Reading a nanobody's interface with the CinA C-terminal domain, one mutation at a time

The target is a CinA C-terminal domain-containing protein, and the binder is a nanobody, a single antibody domain of 126 residues. Every structure and every binding outcome described here is a computer prediction; nothing was measured, so whether any of these designs binds in reality is unknown. Residues are numbered sequentially along each chain as shown.

Target: MKELVGIAQQVAAQLMARKQTIAVAESSAGGLISASLLAVPGASAYYLGGAVVYTRDARRVLMDISDEGMKGFRSSSEPYAKLLAEQMRSRFGCDWGLSETGAAGPTGNRYGDAAGHSCMAVAGPASEVMTLETDSNDRFANMQVFAATALKLLLRKLEG
Starting design: QVQLVESGGGLVQPGGSLRLSCAASGSDSDFSIMGWYRQAPGKQRELVAHIFPVGIEIYADSVKGRFTISRDNAKNTVYLQMNSLKPEDTAVYYCNENTKVRIVTDGKTREGTDSWGQGTQVTVSS

Predicted complex (target, then binder):
């Protein structure tokens, strides 16, 4: 957790300096992205909200993404990560959307992705999508790495 | 072009210790996963430990509590401290730098790389 809060402090400093806001959609990271951003004092200045989009129900209810809207997509993919980040940005009317979707393990998912697979996306003034493979089945370690990597991806766009 | 230079292998008695080092050059450390794999004669190469850029460590079950991975970012060097060594730890140990990170910016793709050191022999024998 201290590693995650350290990255989040840098993200927070950048967002505060820019007077910009963020919303987060995360899946296998389990809420660790949001928790890290909220652990920084003054988080209400930049953090508008987040969703843990872990199940099909959560996707429909929390993200307003219908089964028809998923046509041509699958979870744990770069296109889906982009959809999640864009949806959060659009629904909150904020500057940045940040998303994560993957498979923390100990088993892979039904799409053939191995445990330790995750995709992250940044939507906003700059955009980027990323795929990570940890090659590990350690579920909680993977969750932490997924959250840290998503925050690092955003930080790179904020700094550059 | 990541280049990995390993050192520290050798012969040691059961219960002994060794420290492996791996110096990396040309690495992009922002997303680089560094670690150690090992391959015993007649066996598949297996993960020993990973360290992520943010300091999160992952270990194979067989080495937990005995081995410690660490990273010196200033020297771009990764270490494996191996304690309480057993004959079953006998293998060639390979340093790995893995950027299995696919990044797409403005429609342009950067593919990750997978780099390996030459290997260093660790032998645990009476």
């Amino acid at each position: 957790m201290k590693e995650l809060v350290g990255i989040a402090q840098q993200v927070a400093a950048q967002l505060m300096a820019r007077k910009q806001t963020i919303a987060v959609a995360e899946s296998s990271a389990g809420g660790l992205i949001s928790a890290s951003l909220l652990a920084v004092p003054g988080a209400s200045a930049y953090y508008l909200g987040g969703a843990v989009v872990y199940t099909r129900d959560a996707r429909r209810v929390l993200m307003d993404i219908s089964d028809e809207g998923m046509k041509g997509f699958r979870s744990s993919s770069e296109p889906y990560a982009k959809l999640l980040a864009e949806q959060m940005r659009s629904r909150f009317g904020c500057d940045w959307g940040l998303s994560e979707t993957g498979a923390a393990g100990p088993t892979g998912n039904r799409y053939g992705d191995a445990a330790g697979h995750s995709c992250m996306a940044v939507a906003g003034p700059a955009s980027e999508v990323m795929t990570l493979e940890t090659d590990s089945n350690d579920r909680f370690a993977n969750m932490q790495v997924f959250a840290a990597t998503a925050l690092k991806l955003l930080l790179r766009k904020l700094e550059g | 072009q990541v280049q990995l230079v390993e050192s520290g292998g050798g012969l040691v008695q059961p219960g002994g210790s060794l420290r492996l080092s791996c110096a990396a050059s040309g690495s992009d450390s922002d997303f680089s996963i560094m670690g150690w794999y090992r391959q015993a004669p007649g066996k598949q190469r297996e993960l020993v430990a990973h360290i992520f850029p943010v300091g999160i460590e992952i270990y194979a079950d067989s080495v937990k509590g005995r081995f410690t991975i660490s990273r010196d970012n200033a020297k771009n060097t990764v270490y494996l401290q191996m304690n309480s060594l057993k004959p079953e730890d006998t293998a060639v140990y390979y340093c790995n730098e893995n950027t299995k990170v696919r990044i797409v910016t403005d429609g342009k793709t950067r593919e990750g790389t997978d780099s390996w050191g030459q290997g260093t022999q660790v032998t645990v024998s009476s």

In the predicted complex, the nanobody uses all three of its loops. CDR1 and CDR2 lie over target helices: F31 sits among M130, T149, K152, L153 and R156, while F52, V54, I56 and I58 cover a largely nonpolar stretch that includes I7, A141, V145 and A148. CDR3 runs alongside a target strand, with the backbones of K100, R102 and V104 hydrogen bonding to those of E133, T131 and V129. Charge helps too: the binder's D30 pairs with R156, K100 with D135, and R102 with E78. Each step below changes one or two binder residues in the best design so far, the parent sequence.

Step 1 is F52H/D106Y. The binder bearing this pair is predicted to perform like the parent sequence, which stays in place. In CDR2, F52 packs against T134 and V145; H52 keeps V145, loses T134 and gains a hydrogen bond to T149. In CDR3, position 106 has only marginal contact with the target either way. A plausible reading is that the new polar contact offsets the lost packing.

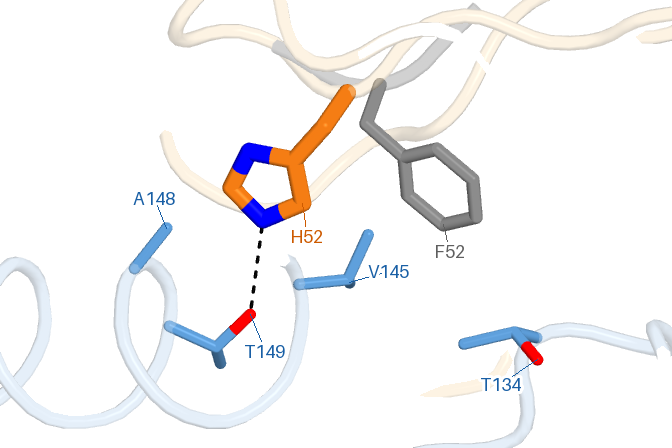
F52H in close-up, with the old side chain in gray, the new one in orange and target residues T134, V145, A148 and T149 in blue. These views use one predicted model apiece and draw its polar contacts as dashes; the discussion ignores those that don't recur across predictions.

Step 2 pairs F31Y in CDR1 with R102M in CDR3. The predicted consequence for complex formation with the target is a loss, and the parent stays. Y31 keeps M130 and R156 but no longer packs against T149, K152 or L153. M102 gives up both the salt bridge with E78 and the backbone pairing with T131. Losing a charge pair probably hurts, since methionine cannot replace it, but the two mutations can't be separated here.

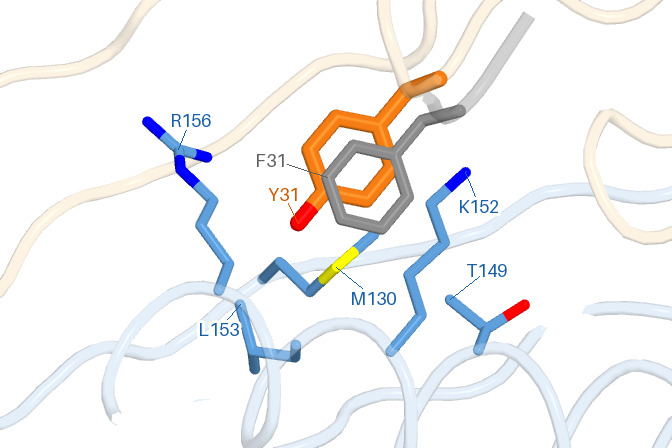
F31Y in close-up, with target residues M130, T149, K152, L153 and R156.

Step 3 is F52A/V104L. The way I see it, this pair is a predicted loss for binding, and it is not carried forward. A52 is too short to hold any steady contact with the target, whereas F52 covered T134 and V145. L104 still packs on V129 and keeps its backbone hydrogen bond there. The emptied spot at 52 is the likelier cause, though the pairing leaves that unproven.

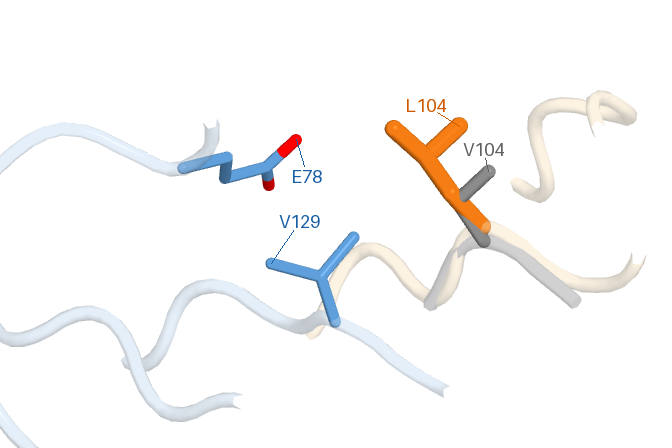
V104L in close-up, with target residues E78 and V129.

Step 4 is a single mutation, M34L. The M34L variant shows no predicted gain and no loss, so the parent is unchanged. Position 34 belongs to CDR1 but has no steady contact with the target, before or after. Swapping one nonpolar side chain for another of similar size, away from the interface, would be expected to matter little.

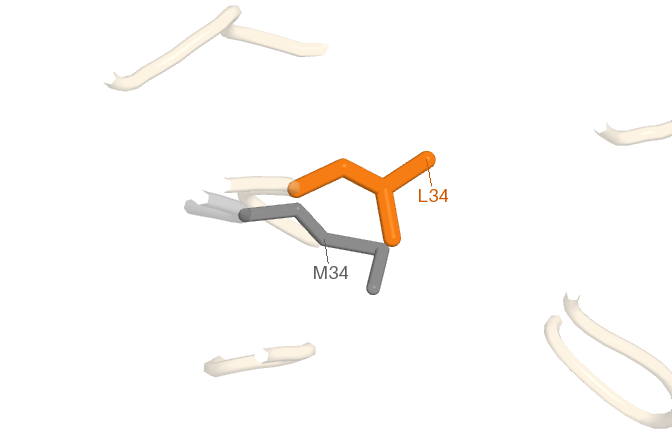
M34L in close-up, where no target residue is close enough to be drawn.

Step 5 brings V54A in CDR2 together with R110E in CDR3. It is this pair that is being evaluated, and the resulting binder is predicted to be tighter than the parent; it becomes the new parent. V54 packs on I7 and A148, and A54 only grazes them. R110 sits close to the target's R156, positive beside positive, while E110 forms a salt bridge with it. D30 loses its own salt bridge to R156, and P53 now packs on K152. Replacing repulsion with attraction is the most natural explanation, although V54A's share is unknown.

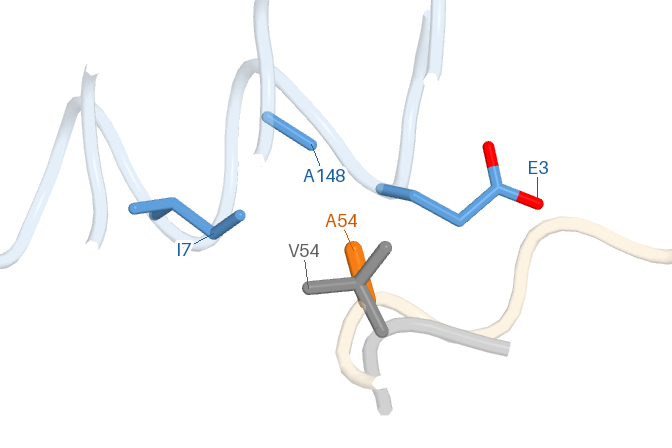
V54A in close-up, with target residues E3, I7 and A148.

Step 6 trims two nonpolar side chains, I56V in CDR2 and V104A in CDR3. The binder bearing them is predicted to underperform the parent sequence, which stays. V56 still packs on Q144 and V145, and also reaches A141. A104 keeps its backbone hydrogen bond to V129 but no longer packs against that residue. The lost packing may account for the result, but neither mutation was tried alone.

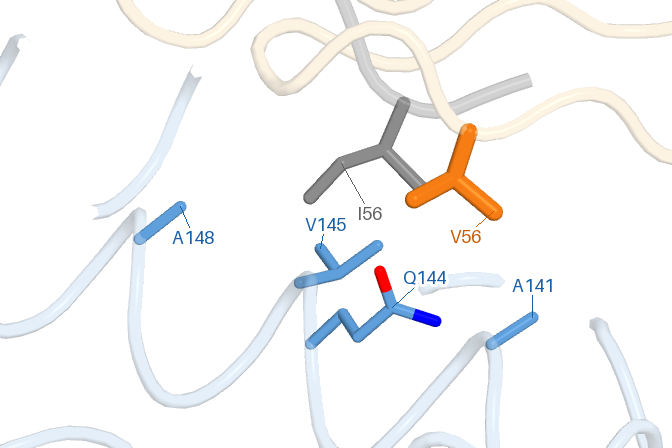
I56V in close-up, with target residues A141, Q144, V145 and A148.

Step 7 is D30T/I56L. Its predicted consequence for complex formation is a loss, and the parent is kept. T30, like D30 before it, makes only slight contact with K152. L56 holds on to Q144 and V145 and adds E3. On contacts alone this looks harmless. One possible factor is that D30T removes a negative charge near a positively charged patch of the target.

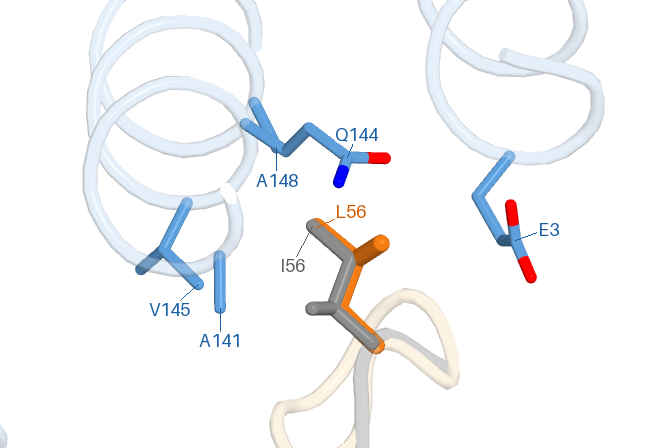
I56L in close-up, with target residues E3, A141, Q144, V145 and A148.

Step 8 is A54T/T105R. The way I see it, this is a large predicted loss for binding, and the parent remains. T54 packs on I7 and A148 again, as valine once did. At the far end of CDR3, T105 had a hydrogen bond to E128; R105 makes a salt bridge with E128 instead, but also lies near the positive charges of R156 and K157. That repulsion is a reasonable suspect, with A54T's part unresolved.

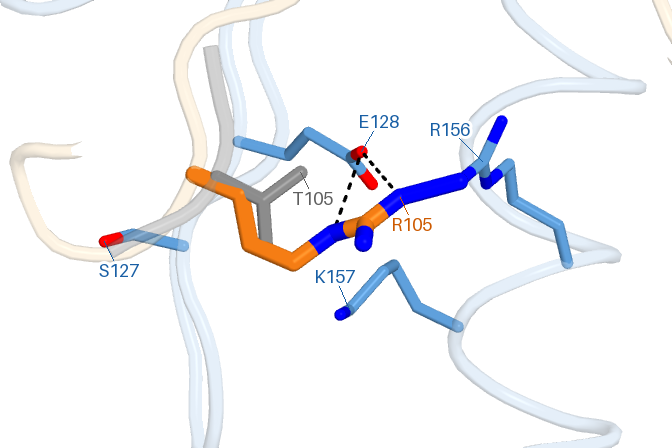
T105R in close-up, with target residues S127, E128, R156 and K157.

Step 9 tests F52Y alone. The F52Y variant is one to drop: it is predicted to bind the target worse than the parent. Y52 packs on the same two residues as F52, T134 and V145. The side chain gains a hydroxyl group, yet no new hydrogen bond appears, and the listed contacts don't explain the decline.

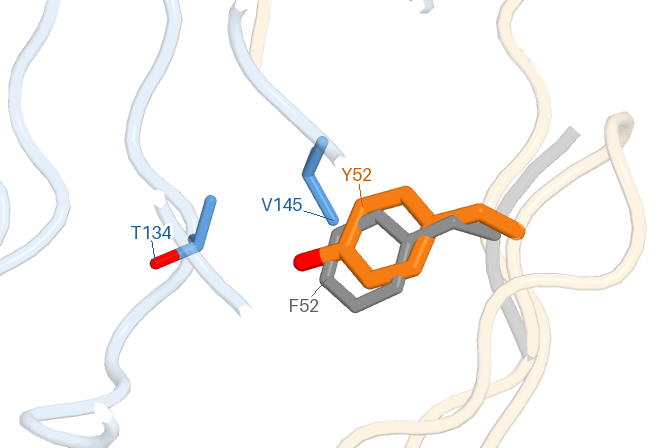
F52Y in close-up, with target residues T134 and V145.

Step 10 is F31H/R102Y. It is this pair that is being evaluated, and the resulting binder is predicted to be far looser than the parent, which stays. F31 fills a broad site from M130 to R156, and R102 pairs with E78 and with the backbone of T131. With both replaced, the model no longer places the binder reliably, so the new contacts can't be read. The pair removes a large nonpolar ring and a charge partner, either of which could be costly.

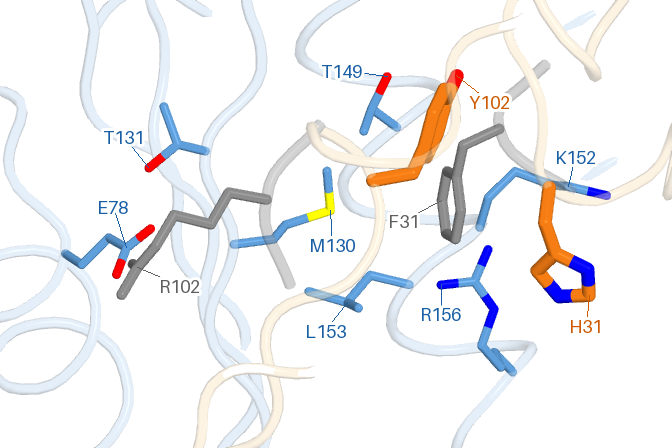
F31H and R102Y in close-up, with target residues E78, M130, T131, T149, K152, L153 and R156.

Step 11 returns to F52Y, now joined by I58T, also in CDR2. The binder bearing both is predicted to outperform the parent sequence and takes its place. Y52 keeps its packing and now hydrogen bonds to the backbone of T134. I58 packed on S136 and A141; T58 packs on D138 instead. G55 also gains a backbone hydrogen bond to E3. Since F52Y alone fell short in this same parent, I58T appears to make the difference, perhaps because a small polar side chain suits the neighborhood of D138. I58T alone remains untested.

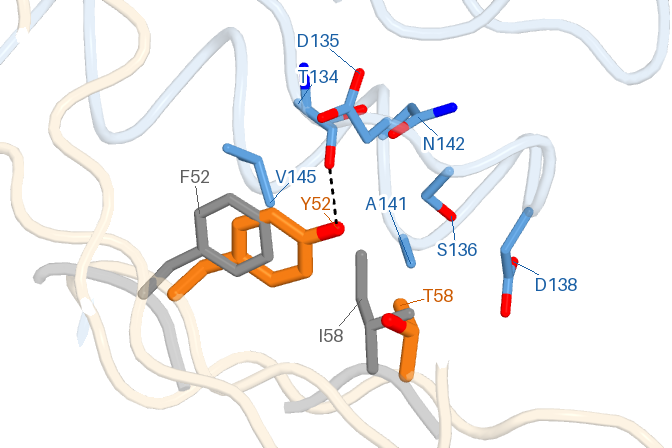
F52Y and I58T in close-up, with target residues T134, D135, S136, D138, A141, N142 and V145.

Step 12 is I56D/R102Y. The predicted consequence for complex formation is a heavy loss, and the parent is retained. I56 packs on A141, Q144 and V145, and R102 has its salt bridge with E78. Again no trustworthy placement results. Putting a charged side chain against A141 and V145 is probably unfavorable, but losing R102 may matter as much.

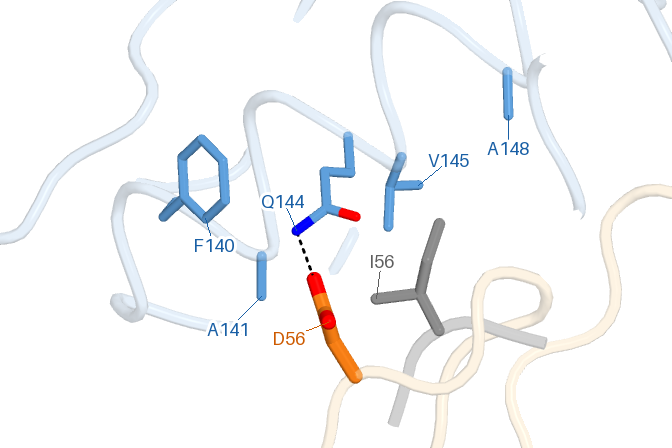
I56D in close-up, with target residues F140, A141, Q144, V145 and A148.

Step 13 is F31Y/T58M. The way I see it, this is a large predicted loss for binding, and neither mutation is kept. Y31 retains M130 and T149 but drops K152, L153 and R156. M58 leaves D138 for S136 and A141, the residues I58 once covered, and G55's hydrogen bond to E3 disappears. The reduced packing at 31 fits the outcome, though T58M may contribute.

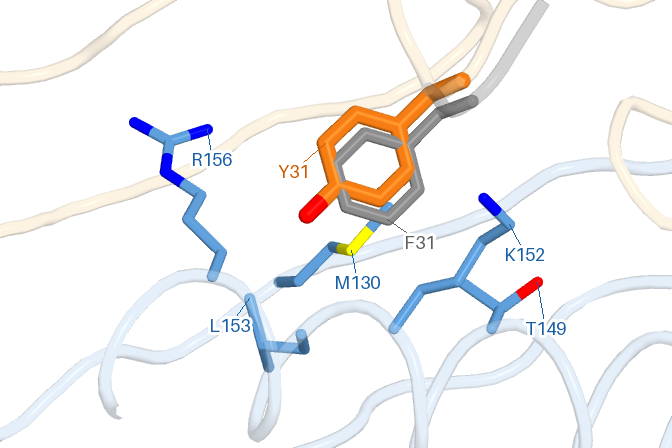
F31Y in close-up, with target residues M130, T149, K152, L153 and R156.

Step 14 is I56V/I103Q. This variant is another to drop, predicted to bind the target worse than the parent. V56 keeps all three of its neighbors. In CDR3, I103 packs on E128, M130 and R156; Q103 keeps M130 and hydrogen bonds to E128 and R156, while V104 stops packing on V129. The new polar contacts seemingly don't repay the lost nonpolar packing.

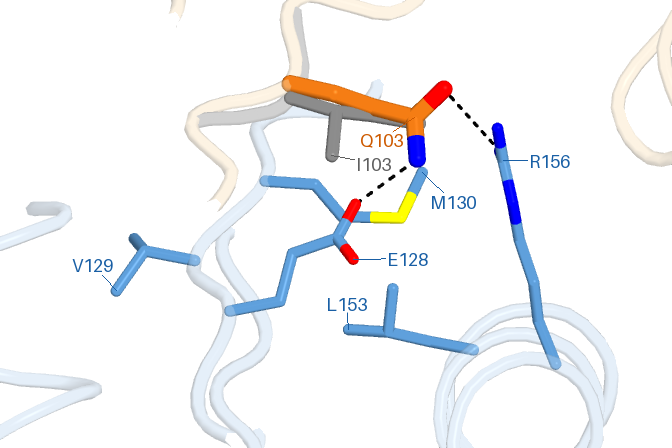
I103Q in close-up, with target residues E128, V129, M130, L153 and R156.

Step 15 is V101I, a single mutation in CDR3. The resulting binder is predicted to be as tight as the parent, which stays. Both side chains pack on M130. Isoleucine is only slightly larger and equally nonpolar, so a similar result is unsurprising.

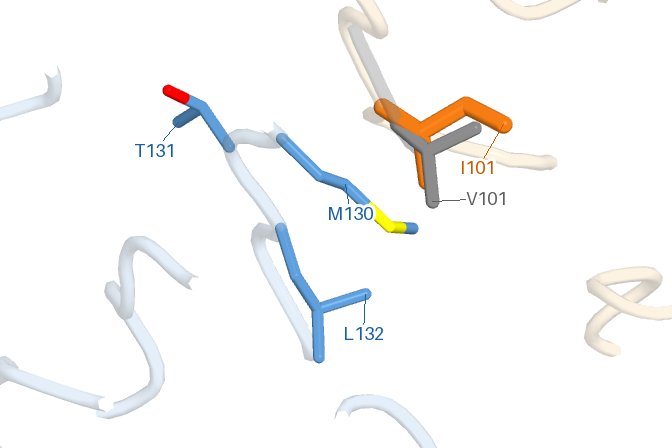
V101I in close-up, with target residues M130, T131 and L132.

Step 16 is G55D, alone in CDR2. The binder bearing it is predicted to outperform the parent sequence, and it is carried forward. G55 had a backbone hydrogen bond to E3; D55 loses it and places a negative charge near that glutamate's own. Both changes would suggest a weaker interface, so the contacts leave this gain unexplained.

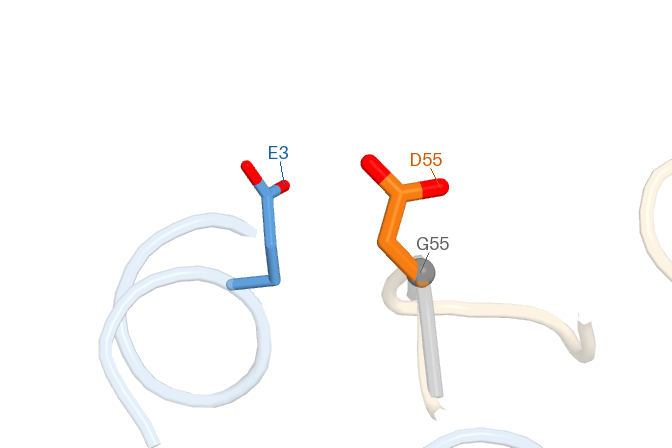
G55D in close-up, with target residue E3.

That makes the step 16 binder the best overall, with F52Y, V54A, G55D, I58T and R110E. It is predicted to be far better than the starting design, with a confidently modelled interface.

Final design: QVQLVESGGGLVQPGGSLRLSCAASGSDSDFSIMGWYRQAPGKQRELVAHIYPADIETYADSVKGRFTISRDNAKNTVYLQMNSLKPEDTAVYYCNENTKVRIVTDGKTEEGTDSWGQGTQVTVSS

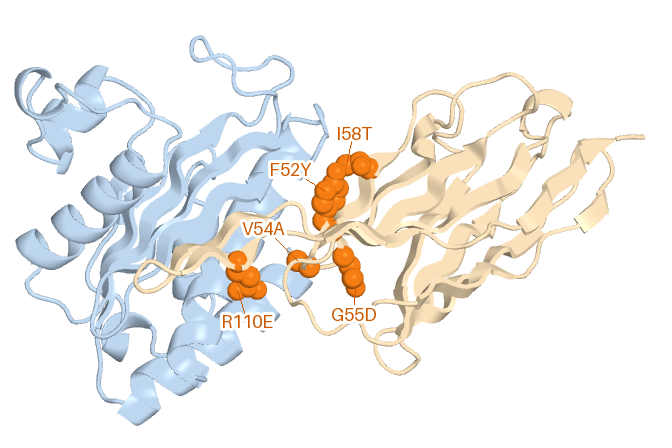
The whole final complex, with the target in pale blue, the binder in pale orange and the side chains that differ from the start as orange spheres.

What does this target want from a binder? The predictions favor a large nonpolar ring at 31, set among M130, T149, K152, L153 and R156; tyrosine and histidine appear there only in losing pairs. They favor isoleucine at 56 against A141, Q144 and V145, since valine, leucine and aspartate all came in pairs that lost. At 52, tyrosine pays off only alongside T58, and alanine looks too small.

Along the target's strand, the predictions favor keeping the CDR3 backbone pairing, with nonpolar side chains at 101, 103 and 104; valine and isoleucine serve equally at 101. Charges should be matched: arginine at 102 for E78, lysine at 100 for D135 and, most likely, glutamate at 110 for R156. Best avoided are extra positive charge near R156 and K157, and acid against the nonpolar helix surface at 56. Aspartate at 55 is favored too, for reasons the contacts don't reveal. Most of these lessons rest on paired mutations, so they are leads to test one at a time.